# Reshaping a minibinder against an epoxide hydrolase domain protein

The target is a limonene-1,2-epoxide hydrolase domain-containing protein from Actinomycetota: MDEQLVAENAAVVRRVCEAWAVMDRDEFHRLFDPDVDYRNIPIEGDRHLGPDAVHDILYRFAQAWDVTLRVDHLVADERSVLTERTERFVHRAGQRDSFELPVMGAFELQDGRITRWRDYFERSHLRLR

The starting design is an 85-residue minibinder: MNYKKLSSSERIDLMEKALKKESKKLAKEKDEKKIAKILKKLAKKAVKYGITASQLIALASIFPGITQEEEQNLISYFLDLKKKQ

The predicted pose of the binder on its target:
């Protein structure tokens, strides 16, 4: 096991989870593979392909919502990172109820770049039927 | 218009424009049947423009003229339409 590679994979994912709001678009392109595939598994067809699409969905949520994120647990190997996170959404204009979203995330990496990102969560927390 | 040739950003911009226009109508409308008709029209546009559910939630959340209940109904209508594809 390459301990340096494992540590580097963990650091990439932790930075995205904890600091995406201060990452510029160039940093997104450095940390995500050009063909990255980001999916919200509980929502059919909810895919975002490429670093620009990942950037745009995260920032679109941030326009309406104050999003804070805590990485509760993280485990990594040479190819993958698994996270348990707690995400809290507070509507900036106060016109929607605040909510928390417990999330399990699975990330795959190649050459220090995220190639796949799958989030698993309960749909009821998004108030979706 | 061939929406599949548009970039993701361009399709999102079209959806945001539609939401902005209809949010003004929703803010004034009290008839539940007319509200549902507006929301179903928006859901159909979101499908047509190739918008994801996450994108639609994020966009609809911006507009004060769209209530939390109306947003939830919009997303529900959208997901129902996607299941039929």
């Amino acid at each position: 096991m390459d301990e340096q590679l494992v540590a580097e994979n963990a650091a990439v994912v932790r930075r995205v989870c904890e600091a995406w709001a201060v990452m510029d678009r160039d940093e997104f392109h450095r940390l995500f593979d050009p063909d990255v595939d980001y999916r919200n598994i509980p929502i059919e067809g909810d895919r975002h392909l490429g670093p620009d699409a990942v950037h745009d969905i995260l920032y679109r949520f941030a326009q309406a919502w104050d999003v804070t994120l805590r990485v509760d647990h993280l485990v990594a190997d040479e190819r993958s990172v698994l996270t348990e996170r707690t995400e809290r959404f507070v509507h900036r204009a106060g016109q929607r109820d605040s909510f928390e979203l417990p999330v399990m995330g699975a990330f795959e990496l190649q050459d220090g770049r995220i190639t796949r990102w799958r989030d698993y969560f309960e749909r009821s927390h998004l108030r979706l039927r | 218009m061939n929406y599949k040739k548009l970039s993701s950003s361009e399709r999102i911009d079209l959806m945001e424009k539609a939401l902005k226009k209809e949010s003004k109508k929703l803010a004034k409308e009290k008839d539940e049947k007319k509200i549902a008709k507006i929301l179903k029209k928006l859901a159909k546009k979101a499908v047509k423009y190739g918008i994801t559910a996450s994108q639609l939630i994020a966009l609809a959340s911006i507009f004060p003229g769209i209530t939390q209940e109306e947003e939830q109904n919009l997303i529900s209508y959208f997901l129902d339409l996607k299941k039929k594809q």

The site centers on a target helix carrying D56, I57, R60 and F61, with W65 just beyond it. Around it lie target N40, H48 and H91 in strands and D46, R96, R127 and L128 in loops. Binder helix 3 lies against the central helix, binder helix 1 reaches target R60, and binder helix 4 meets the loops bearing target R96 and R127.

All structures and all gains or losses in binding here are computed predictions, with no measurement to confirm them. Every mutation is in the binder, and each mutant is built on and compared with the template, the best design up to that point.

## Helix 3 and the loop that follows

What happens with A58->R and L59->F? In helix 3, A58 rests against target R60 and F61, and L59 against R60. Predicted binding is greatly reduced, and the mutant cannot be placed reliably on the target. A long, positive arginine beside target R60 could bring both crowding and repulsion, though the phenylalanine may contribute too.

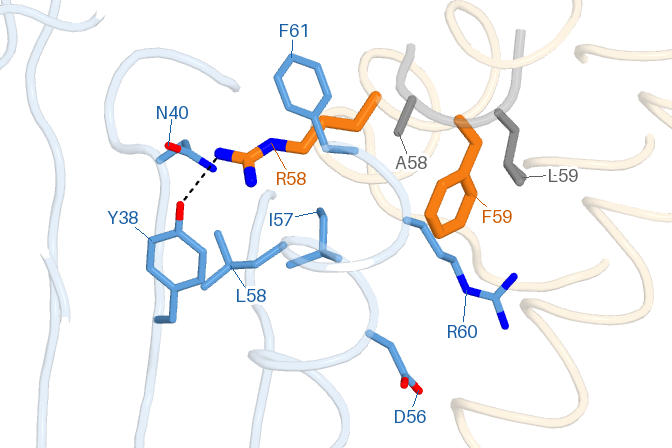
A58->R and L59->F near target I57, R60 and F61, with old side chains in gray, new ones in orange and target residues in blue. Throughout, dashed lines are the polar contacts of just the one model drawn; the description keeps to bonds found in a majority of the models.

How does A58->V fare together with I66->Q? A58 touches target R60 and F61, while I66, in the following loop, hydrogen bonds to target R96 through its backbone. The mutant underperforms badly in silico. V58 keeps its neighbors and adds target I57, and Q66 keeps the backbone bond, so lost contacts are not the explanation. A branched valine may fit this helical position poorly, but neither mutation is tested alone.

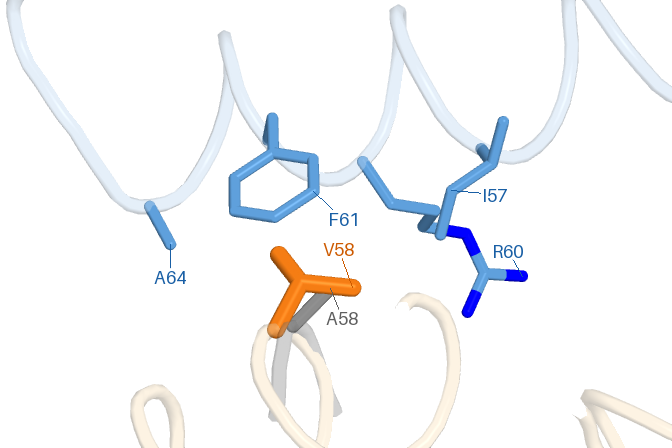
A58->V among target I57, R60, F61 and A64.

And what of I66->L with T67->I? Beside the backbone bond from I66 to target R96, T67 only grazes that arginine. The pair is computed to be unfavorable. Both positions relate to R96 as before, while binder S54 loses its hydrogen bond to target N40 and its contact with target I57. These distant changes offer no clear cause.

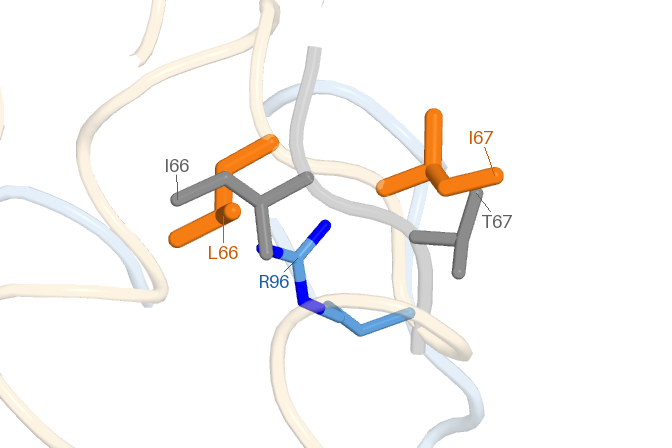
I66->L and T67->I beside target R96.

## Helix 4 and the contacts with target D46, R60 and R96

Does L79->V matter? L79, in helix 4, brushes target I43, R123 and L128. Predicted binding is reduced. Valine stays within reach of R123 alone, while binder N73 and S76 pick up target R129 and binder S54 switches from target N40 to H48. The longer leucine may give useful cover to the hydrophobic I43 and L128.

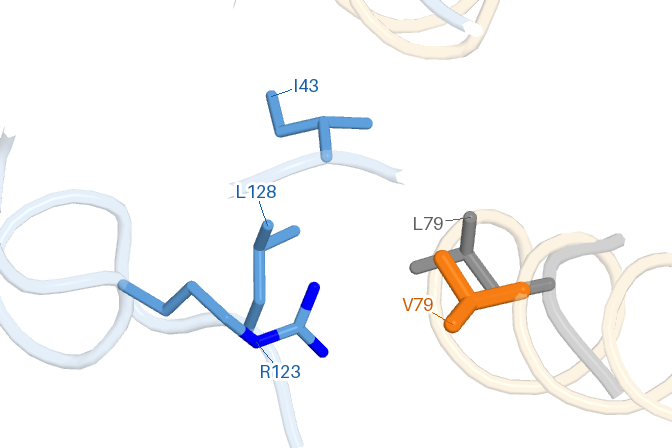
L79->V near target I43, R123 and L128.

What do T52->R and E71->V do together? T52, just before helix 3, lies against target D46, and E71 forms a salt bridge with target R96. The combination is computed to be strongly unfavorable, with no trustworthy placement on the target. Arginine might have paired with D46 but could be too large here, and valine offers R96 no polar partner. Either could be responsible.

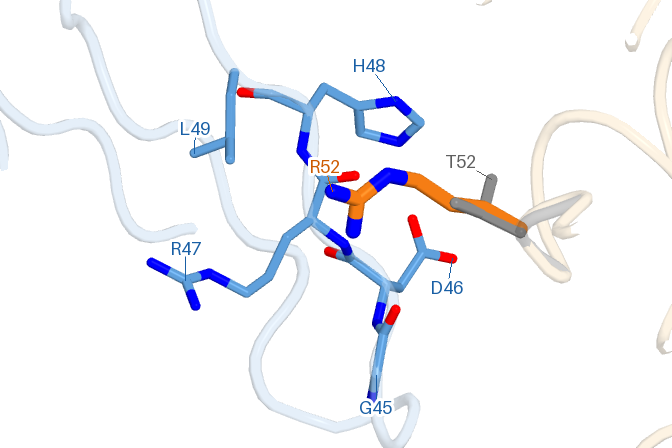
T52->R laid onto the template's pose, near target D46, R47 and H48.

How does the interface respond to E16->N, A58->W and Q68->Y? E16 forms a salt bridge with target R60, A58 touches R60 and target F61, and Q68 lies against target R96 and hydrogen bonds to target D97. The mutant underperforms severely in silico, and its position on the target is uncertain. Tryptophan probably overfills the alanine's space, although the other mutations also alter polar contacts.

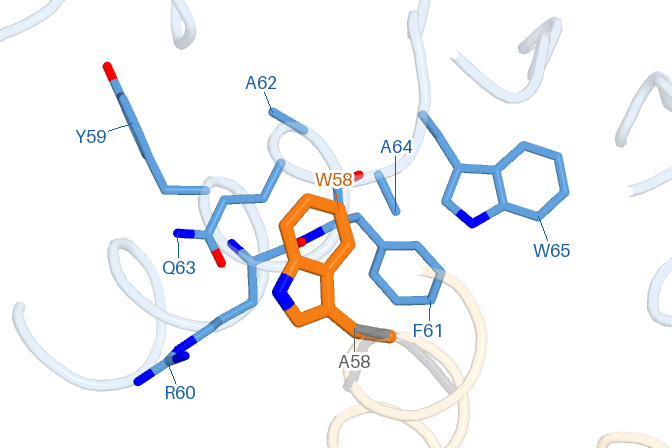
A58->W laid onto the template's pose, among target R60, F61, A64 and W65.

What follows from I12->V and S54->D? I12, in helix 1, scarcely reaches target R60, whereas S54 hydrogen bonds to target N40 and D46 and touches target I57. Predicted binding is sharply reduced, and no dependable complex emerges. The likelier cause is the aspartate, which replaces a hydrogen bond donor with a negative charge beside the negative D46. A role for the valine cannot be excluded.

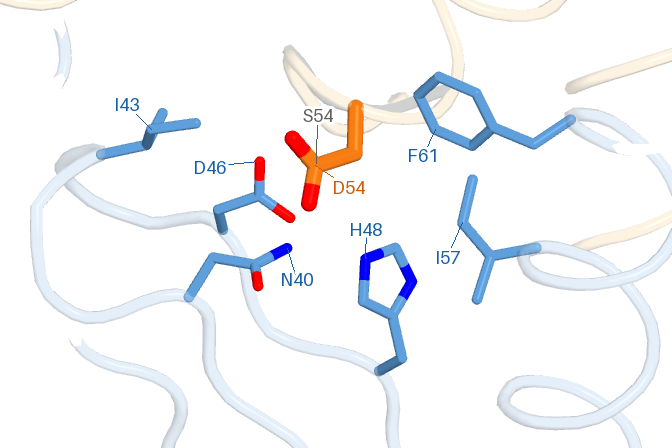
S54->D laid onto the template's pose, near target N40, D46, H48 and I57.

Where do E16->Q, S61->D and Q68->D lead? E16 pairs with target R60, and Q68 meets target R96 and D97. S61 touches and hydrogen bonds to target W65, with a backbone bond to target H91. The mutant underperforms in silico. Both aspartates form salt bridges with target R96 and R127, but Q16 holds R60 by a hydrogen bond only, and binder I75 leaves target L128. Stripping water from a charge next to W65 may cost more than the new bridges return, though the mutations' effects cannot be separated.

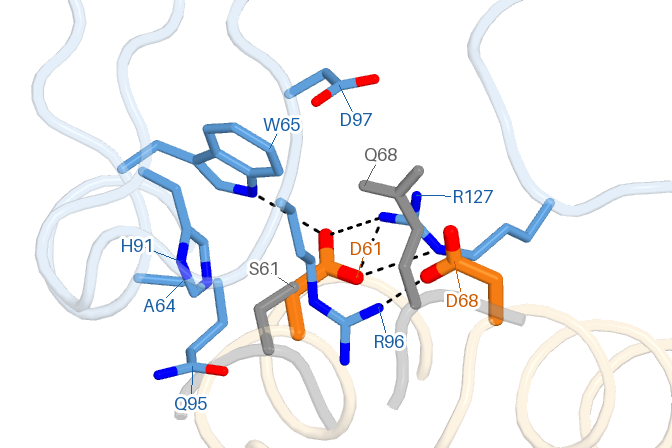
S61->D and Q68->D near target W65, H91, R96 and R127.

What is the effect of A60->Y? Binder A60 hydrogen bonds to target R96 through its backbone. This mutation is computed to be highly unfavorable. Y60 loses that bond and makes almost no target contact. Binder F63 and A53 gain backbone bonds to target R96 and D46 respectively, while binder Q68 no longer rests against target D97. The large ring may disturb the binder's own packing and shift its backbone.

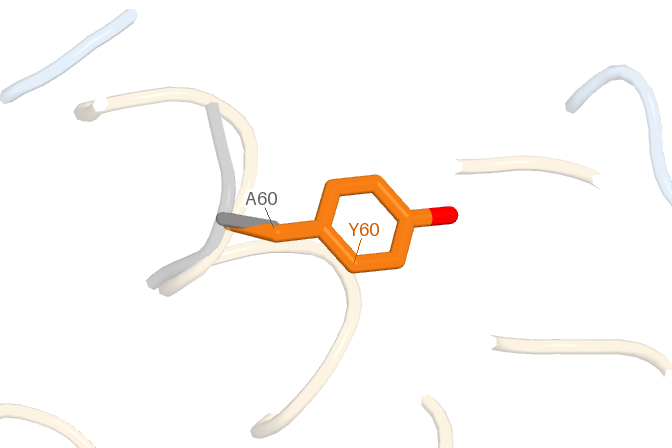
A60->Y, with no target residue close enough to be drawn.

## Helix 1 and the edges of the interface

What does I12->M change? I12 makes only a glancing contact with target R60. Predicted binding is improved, and this mutant becomes the template. M12 settles against target D56 and R60, probably because its longer, flexible side chain reaches their carbon stems. Binder S54 loses its contacts with target N40 and I57, so those appear dispensable.

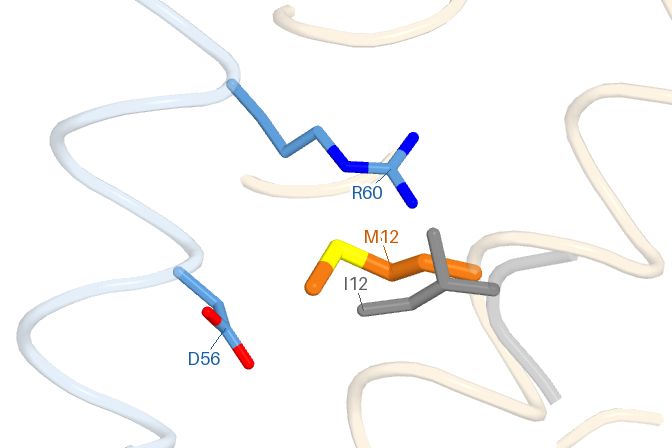
I12->M beside target D56 and R60.

How is P64->L received? P64, in the loop after helix 3, lies at the fringe of target Q95. The mutant underperforms by a wide margin in silico. The binder adopts a different pose, in which L64 merely skims target R96. Proline restricts the backbone, so it may shape this loop even though it hardly touches the target.

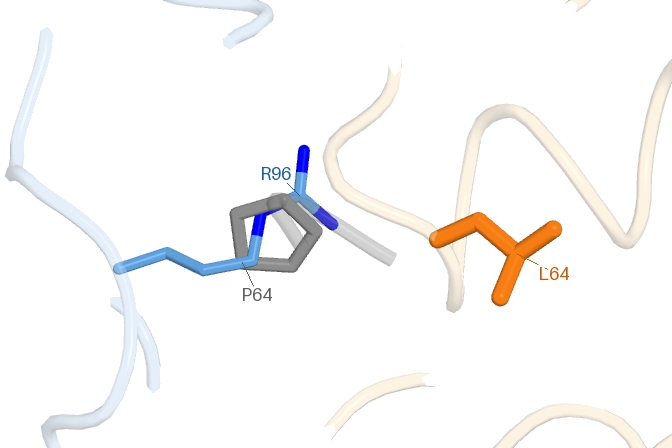
P64->L near target R96, with the old binder laid onto the new pose.

What comes of A53->N? Binder A53 has only faint contact with target I43 and D46. Predicted binding is reduced. N53 leans on I43 and hydrogen bonds to the backbone of target E44, and binder S54, I62 and P64 gain contacts too. However, binder T52 lets go of target D46, and S54 loses its backbone bond to it. The new contacts seem a poor trade for that hold.

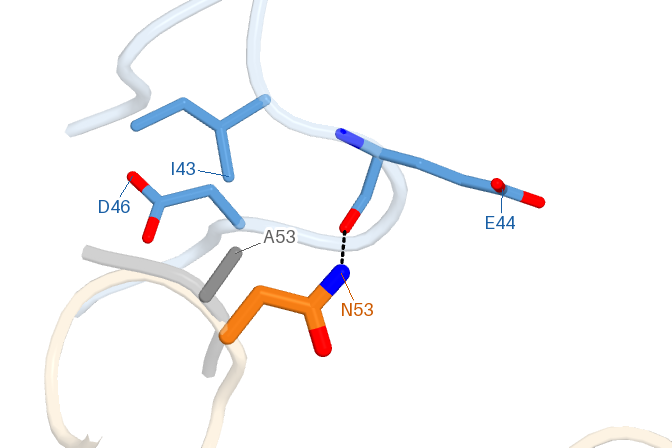
A53->N near target I43, E44 and D46.

Does S9->Y make a difference? S9, in helix 1, sits just within reach of target D56 and R60. Predicted binding is essentially unchanged, and the template stays. The tyrosine engages them no more closely than serine did. Elsewhere binder D13 loses its salt bridge with R60 and binder T52 gains a hydrogen bond to target H48, changes that may offset each other.

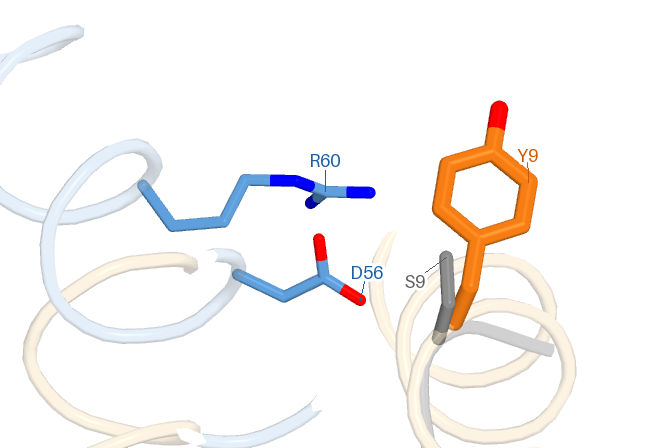
S9->Y near target D56 and R60.

How do E71->T, Q72->D and S76->Q play out in helix 4? E71 forms a salt bridge with target R96, Q72 lies along target R127, and S76 grazes target R129. The mutant outperforms the template in silico, and all three mutations are carried forward. T71 hydrogen bonds to R96, D72 adds a salt bridge with R127, and Q76 remains peripheral. Binder Q68 gives up its hydrogen bonds to target D97. An acid facing R127 is a plausible source of the gain, but no mutant isolates it.

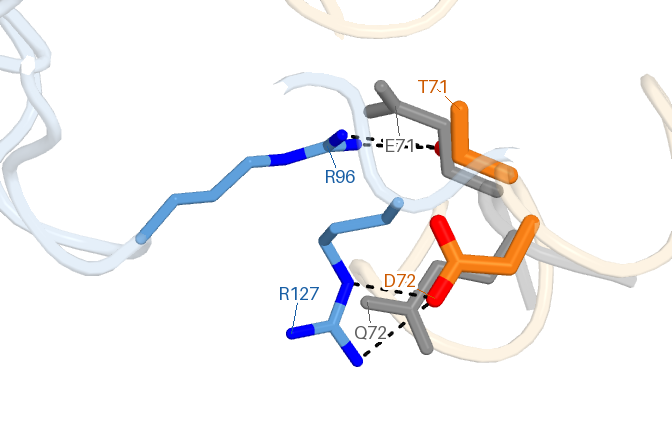
Q72->D and E71->T beside target R96 and R127.

What about S9->T with L59->K? S9 is marginally in touch with target D56, and L59 rests against target R60. The pair is computed to be very unfavorable, leaving the binder without a well-defined placement. Since position 9 tolerated tyrosine, suspicion falls on the lysine, which swaps a hydrophobic contact for a positive charge beside R60.

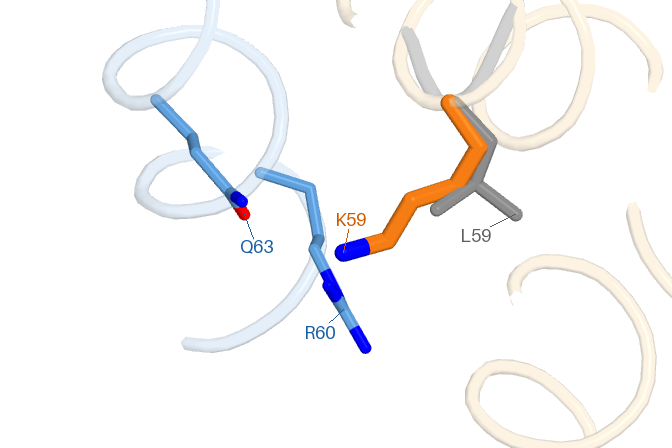
L59->K laid onto the template's pose, near target R60 and Q63.

What results from S8->H, P64->T and I66->D? S8 touches target A53, P64 borders target Q95, and the I66 backbone bonds to target R96. Predicted binding is heavily reduced. In an altered pose, H8 has no lasting target contact, T64 makes a backbone bond to R96, and D66 only just reaches target R129. Both replacements of P64 accompany a change of pose, which fits a structural role for proline, although the other mutations may contribute here.

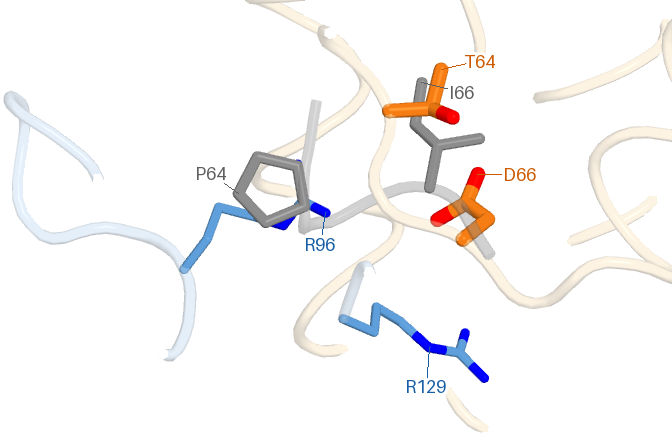
I66->D and P64->T near target R96 and R129, with the old binder laid onto the new pose.

## Along helix 3 and its flanks

Do Q55->E and D72->E shift the balance? Q55 lies against target H48 and I57, and D72 touches target R127 and forms a salt bridge with it. The mutant performs on a par with the template in silico and is not adopted. Both glutamates preserve the old contacts, and binder T52 adds a hydrogen bond to H48. Position 55 seems to tolerate a charge, and either acid appears to serve at 72.

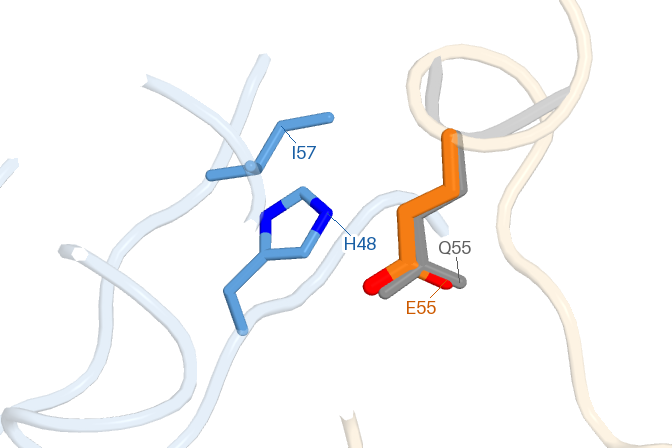
Q55->E beside target H48 and I57.

What happens with S8->N, I62->Q and Q76->L? S8 touches target A53, I62 rests against target Q63, and Q76 brushes target R129. The set is computed to be markedly unfavorable. N8 adds a hydrogen bond to target D56, Q62 bonds to Q63, and binder S61 and Q68 bond to target R96, while L76 stays at the edge. Binder M12, however, loses its contact with D56. The extra polar bonds may not repay the lost hydrophobic packing at 12 and 62.

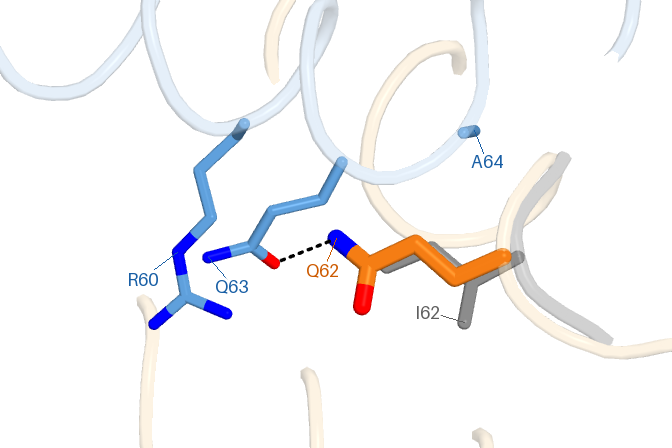
I62->Q near target R60, Q63 and A64.

How do T52->V and S61->A fare? In the template, T52 hydrogen bonds to target D46 and touches both D46 and target H48. S61 touches and hydrogen bonds to target W65, and its backbone bonds to target H91. Predicted binding is improved, and both mutations are kept. V52 still lies against D46, and A61 retains the W65 contact and the H91 bond. Binder I57 gains target L128, while binder S54 loses its backbone bond to D46. Small nonpolar groups may be cheaper to bury than hydroxyls, and alanine favors a helix, but the credit cannot be divided.

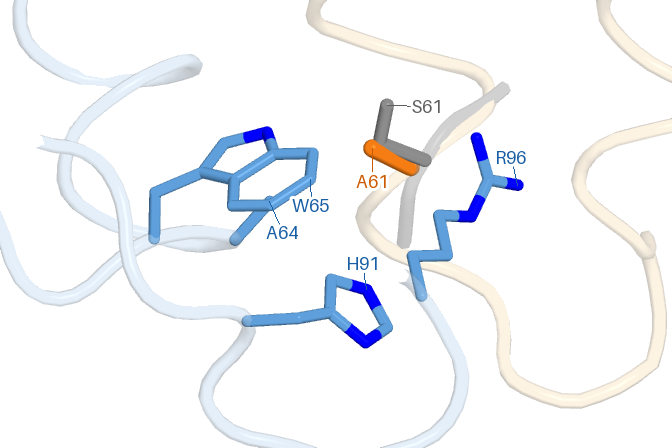
S61->A among target A64, W65, H91 and R96.

## What this target wants from a binder

The best design carries I12->M, T52->V, S61->A, E71->T, Q72->D and S76->Q. It far outperforms the starting design in silico, and its interface is predicted with confidence.

Its sequence is: MNYKKLSSSERMDLMEKALKKESKKLAKEKDEKKIAKILKKLAKKAVKYGIVASQLIALAAIFPGITQEETDNLIQYFLDLKKKQ

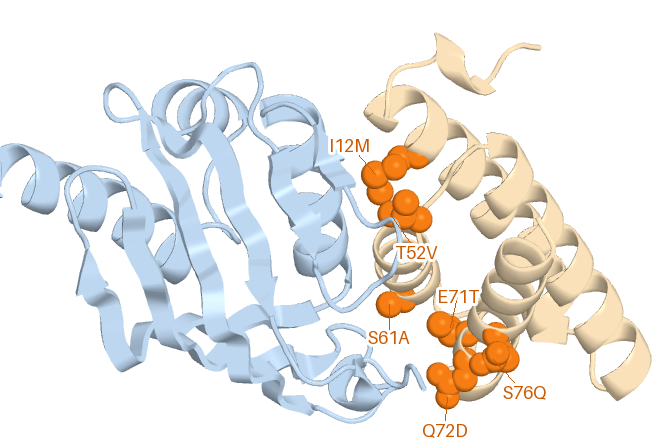
The whole final complex, with the target in pale blue, the binder in pale orange and side chains that differ from the start as orange spheres.

The predictions favor a compact, largely nonpolar face on binder helix 3, with I57, A58, L59, A61 and I62 covering the target surface around R60, F61 and W65. Alanine is the preferred residue among those tried at binder positions 53, 58, 60 and 61. Binder V52 and S54 meet target D46, with the serine supplying a hydrogen bond.

Around this core, they favor a methionine at binder position 12 that reaches target D56 and R60, with binder D13 and E16 pairing with the arginine. In helix 4, the favored arrangement has a polar residue at 71 for target R96, an acid at 72 for target R127, and leucine at 79. The connecting loop does best with P64 and I66 retained, its backbone bonding to target Q95 and R96.

The predictions argue against bulk at binder positions 58 and 60, positive charges beside target R60, an acid at binder position 54, and replacing binder P64. Apart from those for 60 and 64, these cautions rest on combined mutations and are less certain. Extra hydrogen bonds and salt bridges are not enough on their own: several mutants gain them and still underperform in silico.